Designing a nanobody against a DUF4279 domain-containing protein

A phenylalanine, set on a beta strand between two glutamates, marks this site on a DUF4279 domain-containing protein from Planococcaceae. Neighbouring strands add tyrosines and charged side chains, and loops complete the surface. The binder is a nanobody of 115 residues. All structures here are computer models, and every effect on binding is predicted from them, not measured.

Target sequence: MSSCTNIYCSLNFVSNEVVDLKEFRKDFQLYERLTWVKGDLQFPEYETSTRLESRITIRSEISENNDGESIINAFFEDLLQKKERLLQLKEIYSGEIFFEIIINLESDDSPIVRLQSPHLAFLTELDATLDSYVYDYKERA

Starting nanobody: QVQLVESGGGLVQAGGSLRLSCAASGFFSRNLPMAWYRQAPGKEREWVAAIAFLGGTTKYADSVKGRFTISRDNAKNTVYLQMNSLKPEDTAVYYCYVESEYDYWGQGTQVTVSA

This is the structural model for those sequences.
Amino acid sequence: MSSCTNIYCSLNFVSNEVVDLKEFRKDFQLYERLTWVKGDLQFPEYETSTRLESRITIRSEISENNDGESIINAFFEDLLQKKERLLQLKEIYSGEIFFEIIINLESDDSPIVRLQSPHLAFLTELDATLDSYVYDYKERA
Amino acid sequence: QVQLVESGGGLVQAGGSLRLSCAASGFFSRNLPMAWYRQAPGKEREWVAAIAFLGGTTKYADSVKGRFTISRDNAKNTVYLQMNSLKPEDTAVYYCYVESEYDYWGQGTQVTVSA
Repeated sequence: MSSCTNIYCSLNFVSNEVVDLKEFRKDFQLYERLTWVKGDLQFPEYETSTRLESRITIRSEISENNDGESIINAFFEDLLQKKERLLQLKEIYSGEIFFEIIINLESDDSPIVRLQSPHLAFLTELDATLDSYVYDYKERA
Repeated sequence: QVQLVESGGGLVQAGGSLRLSCAASGFFSRNLPMAWYRQAPGKEREWVAAIAFLGGTTKYADSVKGRFTISRDNAKNTVYLQMNSLKPEDTAVYYCYVESEYDYWGQGTQVTVSA
């Protein structure tokens, strides 16, 4: 059974304000594991474990066949349709946007991540940071 | 594979200082919040300090406020806990924690403060 490099990306909206998650859920499917509101308890058993900032994560599908380009393109196309809403929320909550590309690397693969000109322009318009992360799974190979 | 490795623990006399480090591979630079926890023998694990991603905002348990400082060095994928004015009640195993796709805990480093 082959284990392939997979690629996914996320748009992460971070704010020092308490946000109303319903305003995000209207237009976006949130990745709930990495979504929280400032002041929420991180762990119920630790009353002082309050979240110091709000984070909303929107995550792409995960590639299952080394086709990261298709996943990245589809995610950008969906987000582009919602650009004006993202800009509105950014202004309302003084949000900062961090776009992440995550590569779960298997030992023999050399993946290519390619961003198209319209996608780069979109990130620029959002004043977004772009980060790329590689997680190495070589011990499995 | 993601790993967190704490270091910097040891034996120190009351009033002394130690600096703990938590080295992370692969995800520390994902701009995620990070925390330190500790567990004394026979007691429950307790939260000690946290550092937010945006703006570097920090928060501390009342028992350590003013004595401990959390910080991060993204170039080294490392987070630190500077512990000053140590007391015997600070004796514990200290764990770093990062919340990502999974909850990641380090193996822990022992801090022992003698009277």

Residues are numbered sequentially along each chain, not by an antibody scheme. Initially, the binder's CDR1 lies against the target's strands near Tyr133, and CDR2 touches the target's Val14 and that phenylalanine, Phe98. CDR3 and the framework mostly meet the loops. Edits are always in the binder, and each mutant is made from and compared with the template, the best design so far.

1. N31Y changes Asn31 in CDR1, which hydrogen-bonds to the target's Asp131 and Tyr133 and, through the backbone, to Arg55. The edit is predicted to be tolerated, with little change in binding, and the template stays. The tyrosine rests against the target's Phe98, Glu100 and Asp131 and bonds to Thr129 and Asp131. Its added packing may just offset the lost bond to Tyr133.

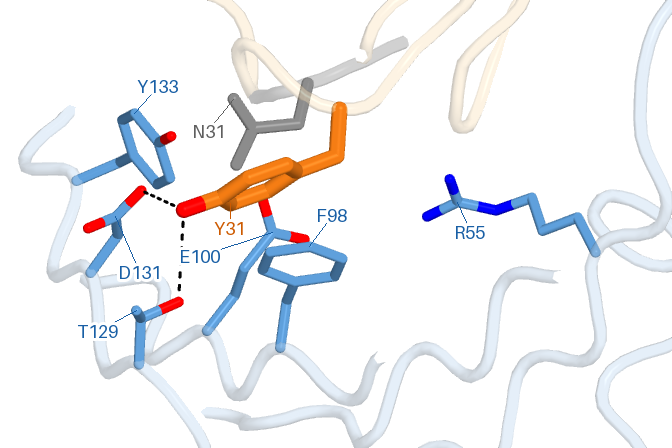
N31Y, with the old side chain in gray, the new one in orange, and the target's Arg55, Phe98, Glu100, Thr129, Asp131 and Tyr133 in blue. Each close-up shows one of several predicted models, with close polar atoms joined by dashes; some don't hold up in repeat predictions, and the text doesn't count them.

2. N31R/I51L/S100L replaces the same asparagine, along with Ile51 in CDR2, which grazes the target's Leu52, and Ser100 in CDR3, which has a backbone hydrogen bond with the target's Arg33. Predicted binding is about the same, so nothing is kept. The arginine forms salt bridges with the target's Glu96 and Asp131, while the new leucines make little or no contact. Gains and losses may cancel among the three edits.

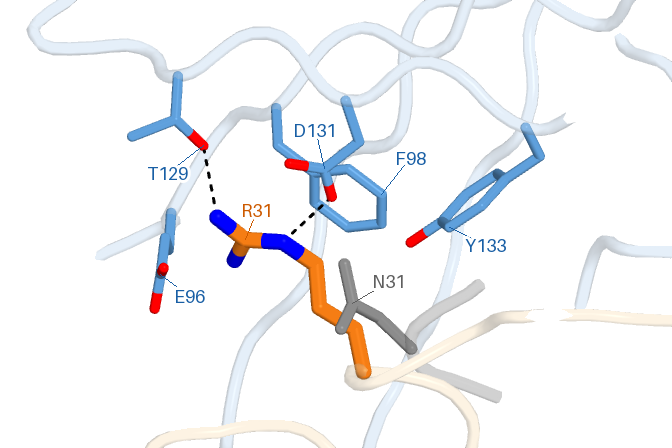
N31R beside the target's Glu96, Phe98, Thr129, Asp131 and Tyr133.

3. L54K puts a charge in CDR2, where Leu54 lies against the target's Val14 and Glu96 and makes a backbone hydrogen bond with Glu53. This edit is predicted to be tolerated without gain and is set aside. The lysine pairs with the target's Glu96 but gives up Val14 and Glu53, apparently an even exchange.

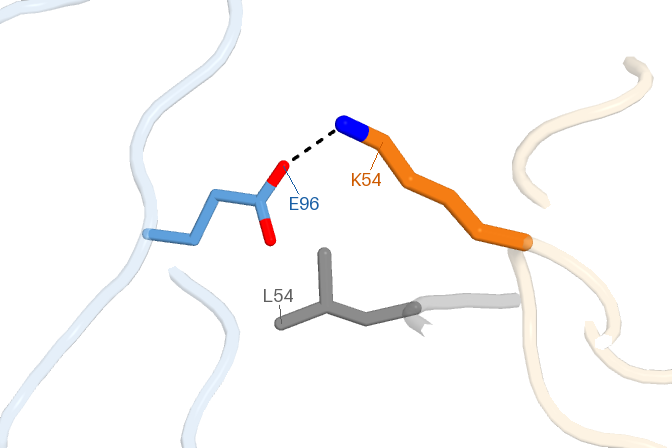
L54K near the target's Glu96, with the old binder superimposed on the new pose.

4. G55D adds a side chain to CDR2 at Gly55, which has no lasting contact with the target. It is predicted to improve binding, and this mutant becomes the template. The aspartate only brushes the target's Asn16, too little to explain the result. Elsewhere, the binder's Phe27 and Ser29 gain hydrogen bonds with the target's Tyr135 and Glu100, so the benefit may come from how the whole nanobody settles.

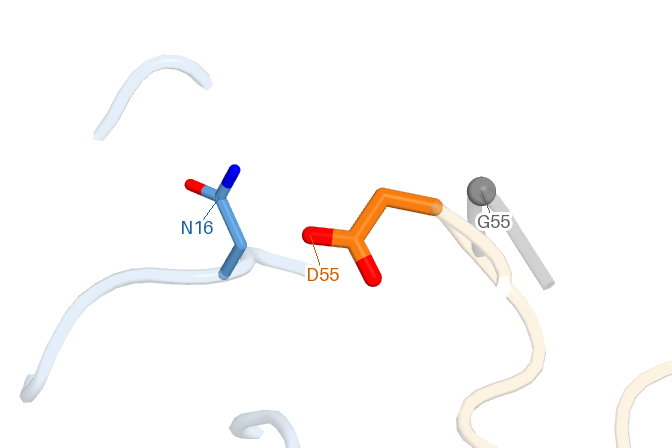
G55D next to the target's Asn16.

5. D55Q/E99K/D103L removes three negative charges. Asp55 grazes the target's Asn16. In CDR3, Glu99 touches the target's Trp36, bonds to Gln42 and forms a salt bridge with Arg51, while Asp103 pairs with the target's Arg33. The combination is predicted to be severely damaging and is discarded. The model finds no reliable placement for the binder. Losing salt bridges and setting a lysine near an arginine are plausible causes, though no edit is isolated.

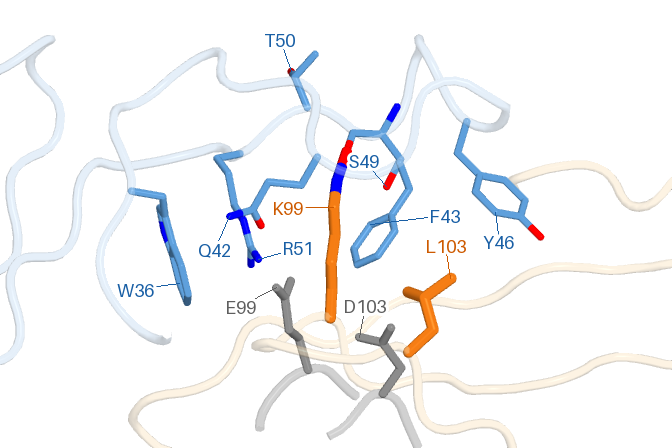
E99K and D103L, shown with target residues including Trp36, Gln42, Phe43 and Arg51.

6. A52P/Y97W/S100N alters Ala52, which sits against the target's Leu52, Tyr97, which meets the target's Phe43, and Ser100, which initially has the backbone bond with the target's Arg33. Together the edits are predicted to impair binding greatly, and the template stands. Again there is no trustworthy pose to inspect. Proline might distort CDR2, or tryptophan might crowd the target's loop, but the blame cannot be assigned.

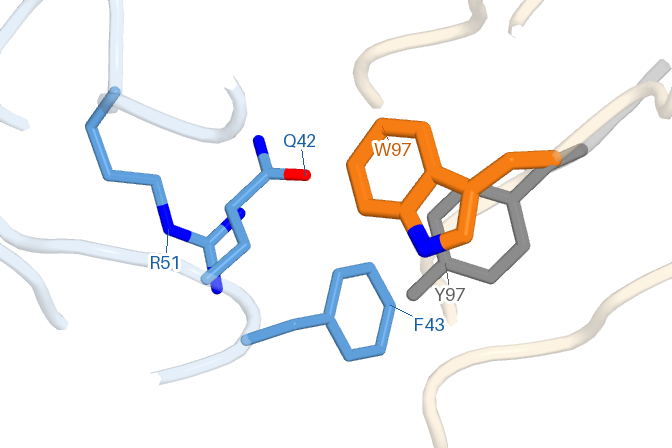
Y97W with the target's Gln42, Phe43 and Arg51.

7. N31Y returns on the template carrying Asp55, where Asn31 hydrogen-bonds to the target's Arg55 and Glu100. Once more it is predicted to be tolerated, without enough change to be kept. The ring lies against the target's Phe98, Glu100 and Asp131 and bonds to Asp131, while the binder's Phe27 loses its backbone bond with the target's Tyr135. A local gain seems to be paid for elsewhere in the loop.

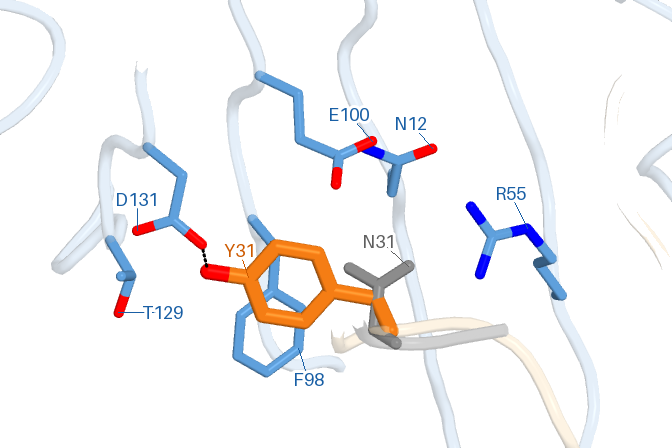
N31Y among the target's Asn12, Arg55, Phe98, Glu100, Thr129 and Asp131.

8. N31R, now alone, replaces that asparagine and its bonds to the target's Arg55 and Glu100. The prediction is essentially neutral, and the template is unchanged. The arginine touches the target's Phe98, bonds to Thr129 and makes a salt bridge with Asp131, but the binder's Phe27, Ser29 and Leu54 all lose contacts. Charge pairing suits this acidic patch, yet probably only makes up for those losses.

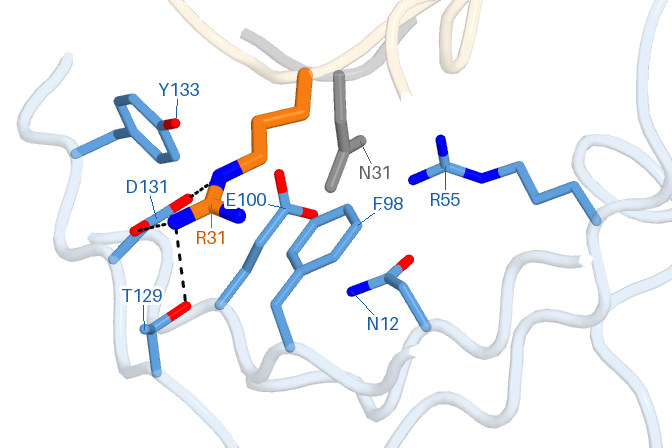
N31R with target residues including Arg55, Phe98, Thr129 and Asp131.

9. N31W/L32Y/F53A redistributes aromatic rings between CDR1 and CDR2. Asn31 has the bonds just described, Leu32 scarcely reaches the target's Leu34 and Arg55, and Phe53 rests on the target's Phe98 with a backbone bond to Glu53. The set is predicted to be advantageous, and all three edits enter the template. The binder's Trp31 and Tyr32 now both contact the target's Phe98, and Tyr32 also lies along the target's Arg55 and bonds to Glu100. Ala53 keeps the backbone bond. Shrinking it may make room for the CDR1 rings, but the credit belongs to the group.

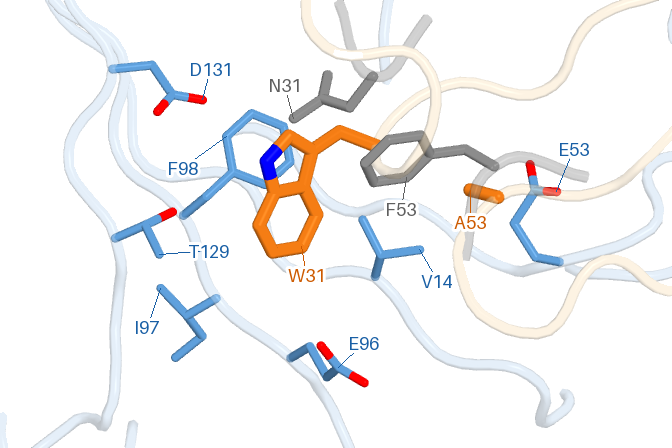
N31W and F53A, with target residues including Val14, Glu53, Phe98, Thr129 and Asp131.

10. F28T exchanges a large CDR1 ring for a small polar side chain. Phe28 leans on the target's Asp131 and has a backbone hydrogen bond with Tyr133. Binding is predicted to improve, so the edit is carried forward. The threonine retains the backbone bond, while the binder's Trp31 reaches the target's Val14 and the binder's Leu54 reaches Ser15 and Asn16. A few other contacts lapse, but removing bulk beside an aspartate probably lets the loops seat better.

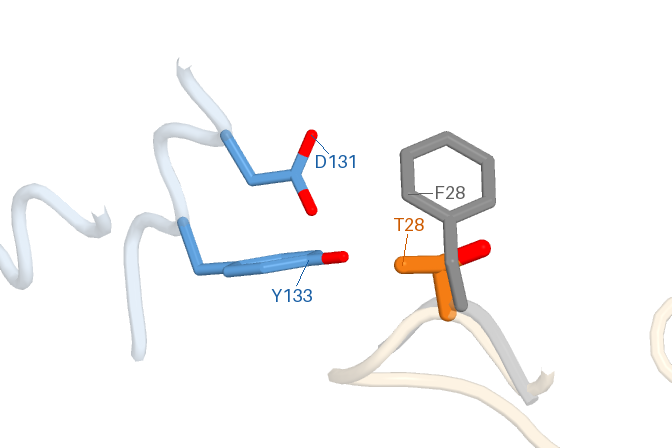
F28T beside the target's Asp131 and Tyr133.

11. S29F/W31Y changes Ser29, now without any persistent target contact, and Trp31, which covers the target's Val14, Glu96 and Phe98. The pair is predicted to be advantageous and gives the new template. Tyrosine keeps that packing and adds a hydrogen bond to the target's Glu96, while Phe29 stays clear of the target. The binder's Thr28 also gains contacts with the target's Phe98 and Glu100. The hydroxyl is an appealing explanation, although Phe29 could be shaping the loop. Tyr31 brought no gain earlier, so its value likely depends on its neighbours.

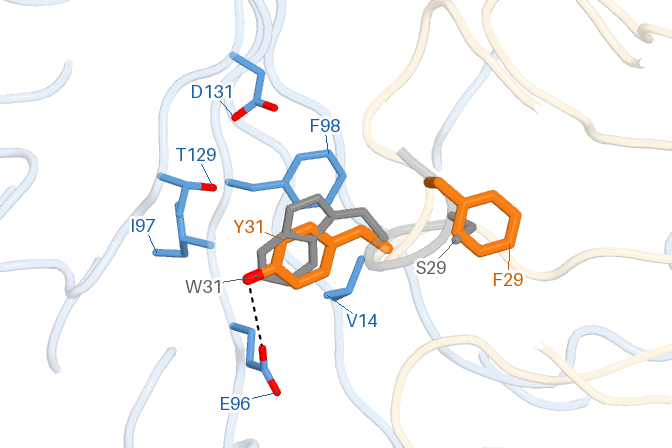
W31Y and S29F, with target residues including Val14, Glu96 and Phe98.

12. T28S/D55G trims two side chains. Thr28 fits against the target's Phe98 and Glu100 and hydrogen-bonds to Glu100 and Tyr133, while Asp55 now rests on the target's Asn16. This mutant is predicted to impair binding and is dropped. Serine keeps most of the hydrogen bonding but no longer packs against Glu100, and glycine hardly reaches Asn16. The binder's Tyr31 also loses the target's Val14 and Glu96. Either edit could loosen the fit, and a cost from glycine would agree with mutant 4.

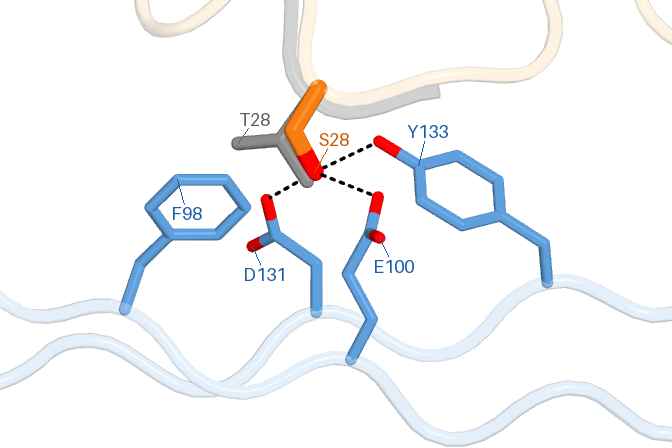
T28S among the target's Phe98, Glu100, Asp131 and Tyr133.

13. G26W/F27Y edits the start of CDR1, where Gly26 and Phe27 make backbone hydrogen bonds with the target's Tyr135 and Tyr133, respectively. The result is predicted to be highly damaging, and neither edit is kept. The new rings touch those same tyrosines, but the backbone bonds disappear, and the binder's Thr28 leaves the target's Phe98. The added bulk probably lifts this stretch off the strand, though the edits are not tested separately.

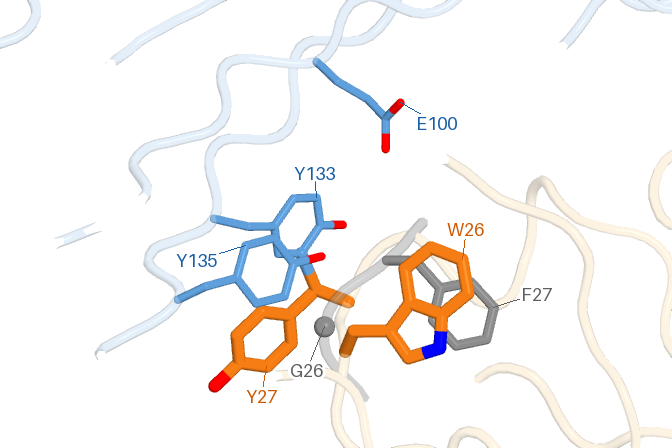
G26W and F27Y near the target's Glu100, Tyr133 and Tyr135.

14. Y31L replaces the tyrosine that spans the target's Val14, Glu96 and Phe98 and hydrogen-bonds to Glu96. This single edit is predicted to impair binding sharply, so the tyrosine stays. Leucine contacts only Phe98, and the binder's Pro33 and Leu54 lose packing against the target's Glu53. In this template the position seems to need a broad ring that can also donate a hydrogen bond, and hydrophobicity alone falls short.

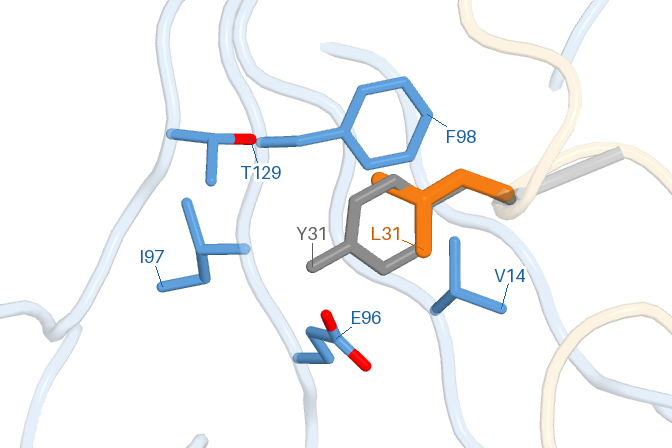
Y31L with target residues including Val14, Glu96 and Phe98.

15. L54P alters the leucine that now nestles against the target's Val14, Ser15, Asn16 and Glu53, with a backbone bond to Glu53. The edit is predicted to be damaging and is not adopted. Proline merely skims the target, and the backbone bonds from binder positions 53 and 54 both vanish. Its short reach and missing amide hydrogen are likely reasons. Lysine also lost the bond at position 54 in mutant 3, but had a salt bridge to compensate.

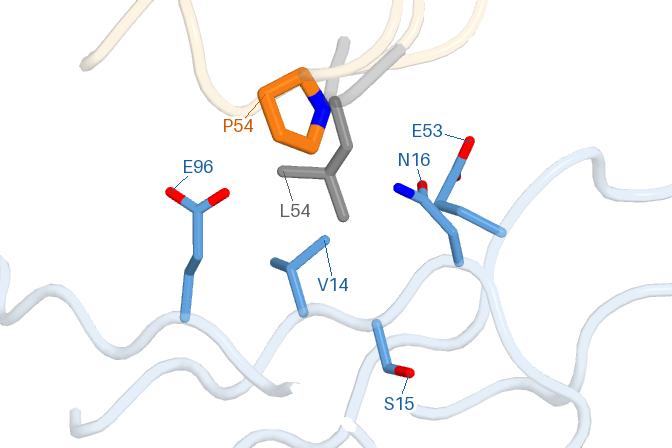
L54P facing the target's Val14, Ser15, Asn16, Glu53 and Glu96.

16. T28F/Y32L/L54Y restores two starting residues and enlarges Leu54, with its contacts around the target's Val14 and Glu53. Thr28 bonds to the target's Glu100 and Tyr133, Tyr32 bonds to the target's Arg55 and Glu100, and both touch Phe98. A large impairment of binding is predicted, leaving the template in place. Phe28 touches only the target's Tyr133, and Leu32 barely reaches Arg55. Tyr54 keeps the target's Val14 and the backbone bond to Glu53. Dismantling the network around Glu100 is the likeliest cause, consistent with mutants 9 and 10, but Tyr54 may contribute.

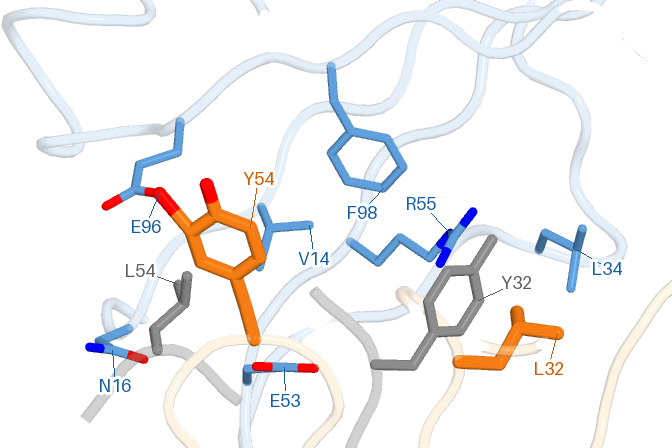
L54Y and Y32L, with target residues including Val14, Glu53, Arg55, Glu96 and Phe98.

The best design overall is mutant 11, which differs from the start by F28T/S29F/N31Y/L32Y/F53A/G55D. It is predicted to bind far better than the starting nanobody, and its interface is modelled with confidence.

Final nanobody: QVQLVESGGGLVQAGGSLRLSCAASGFTFRYYPMAWYRQAPGKEREWVAAIAALDGTTKYADSVKGRFTISRDNAKNTVYLQMNSLKPEDTAVYYCYVESEYDYWGQGTQVTVSA

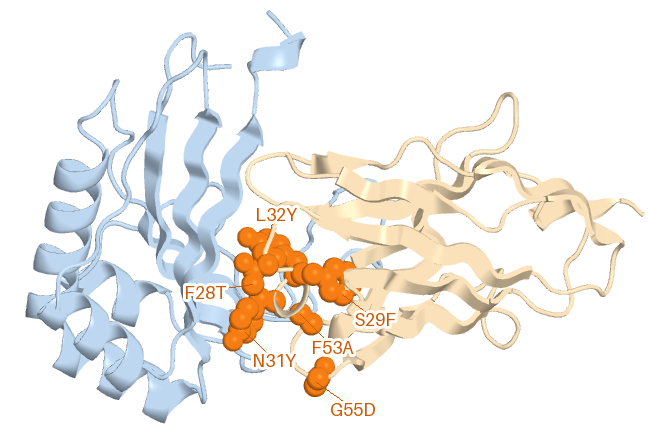
The final complex, with the target in pale blue, the binder in pale orange, and side chains that differ from the start as orange spheres.

The predictions favor a binder that surrounds the target's Phe98 with side chains able both to pack and to hydrogen-bond with the flanking glutamates. In CDR1, that means a small polar threonine at 28 and tyrosines at 31 and 32, working as a group, with Gly26 and Phe27 holding the backbone against the target's strand. In CDR2, they favor a small residue at 53 alongside those tyrosines, a leucine at 54 near the target's Val14, and aspartate over glycine at 55. CDR3 keeps Tyr97 against the target's Phe43, and its acidic Glu99 and Glu101 face the target's Arg33, Arg51 and Arg59.

The predictions disfavor leucine at binder position 31, proline at 54 and a return to phenylalanine at 28. With less certainty, because the edits come in groups, they also argue against added bulk at 26 and 27 and against stripping CDR3 of negative charge. An extra salt bridge from position 31 or 54 brings no predicted gain by itself.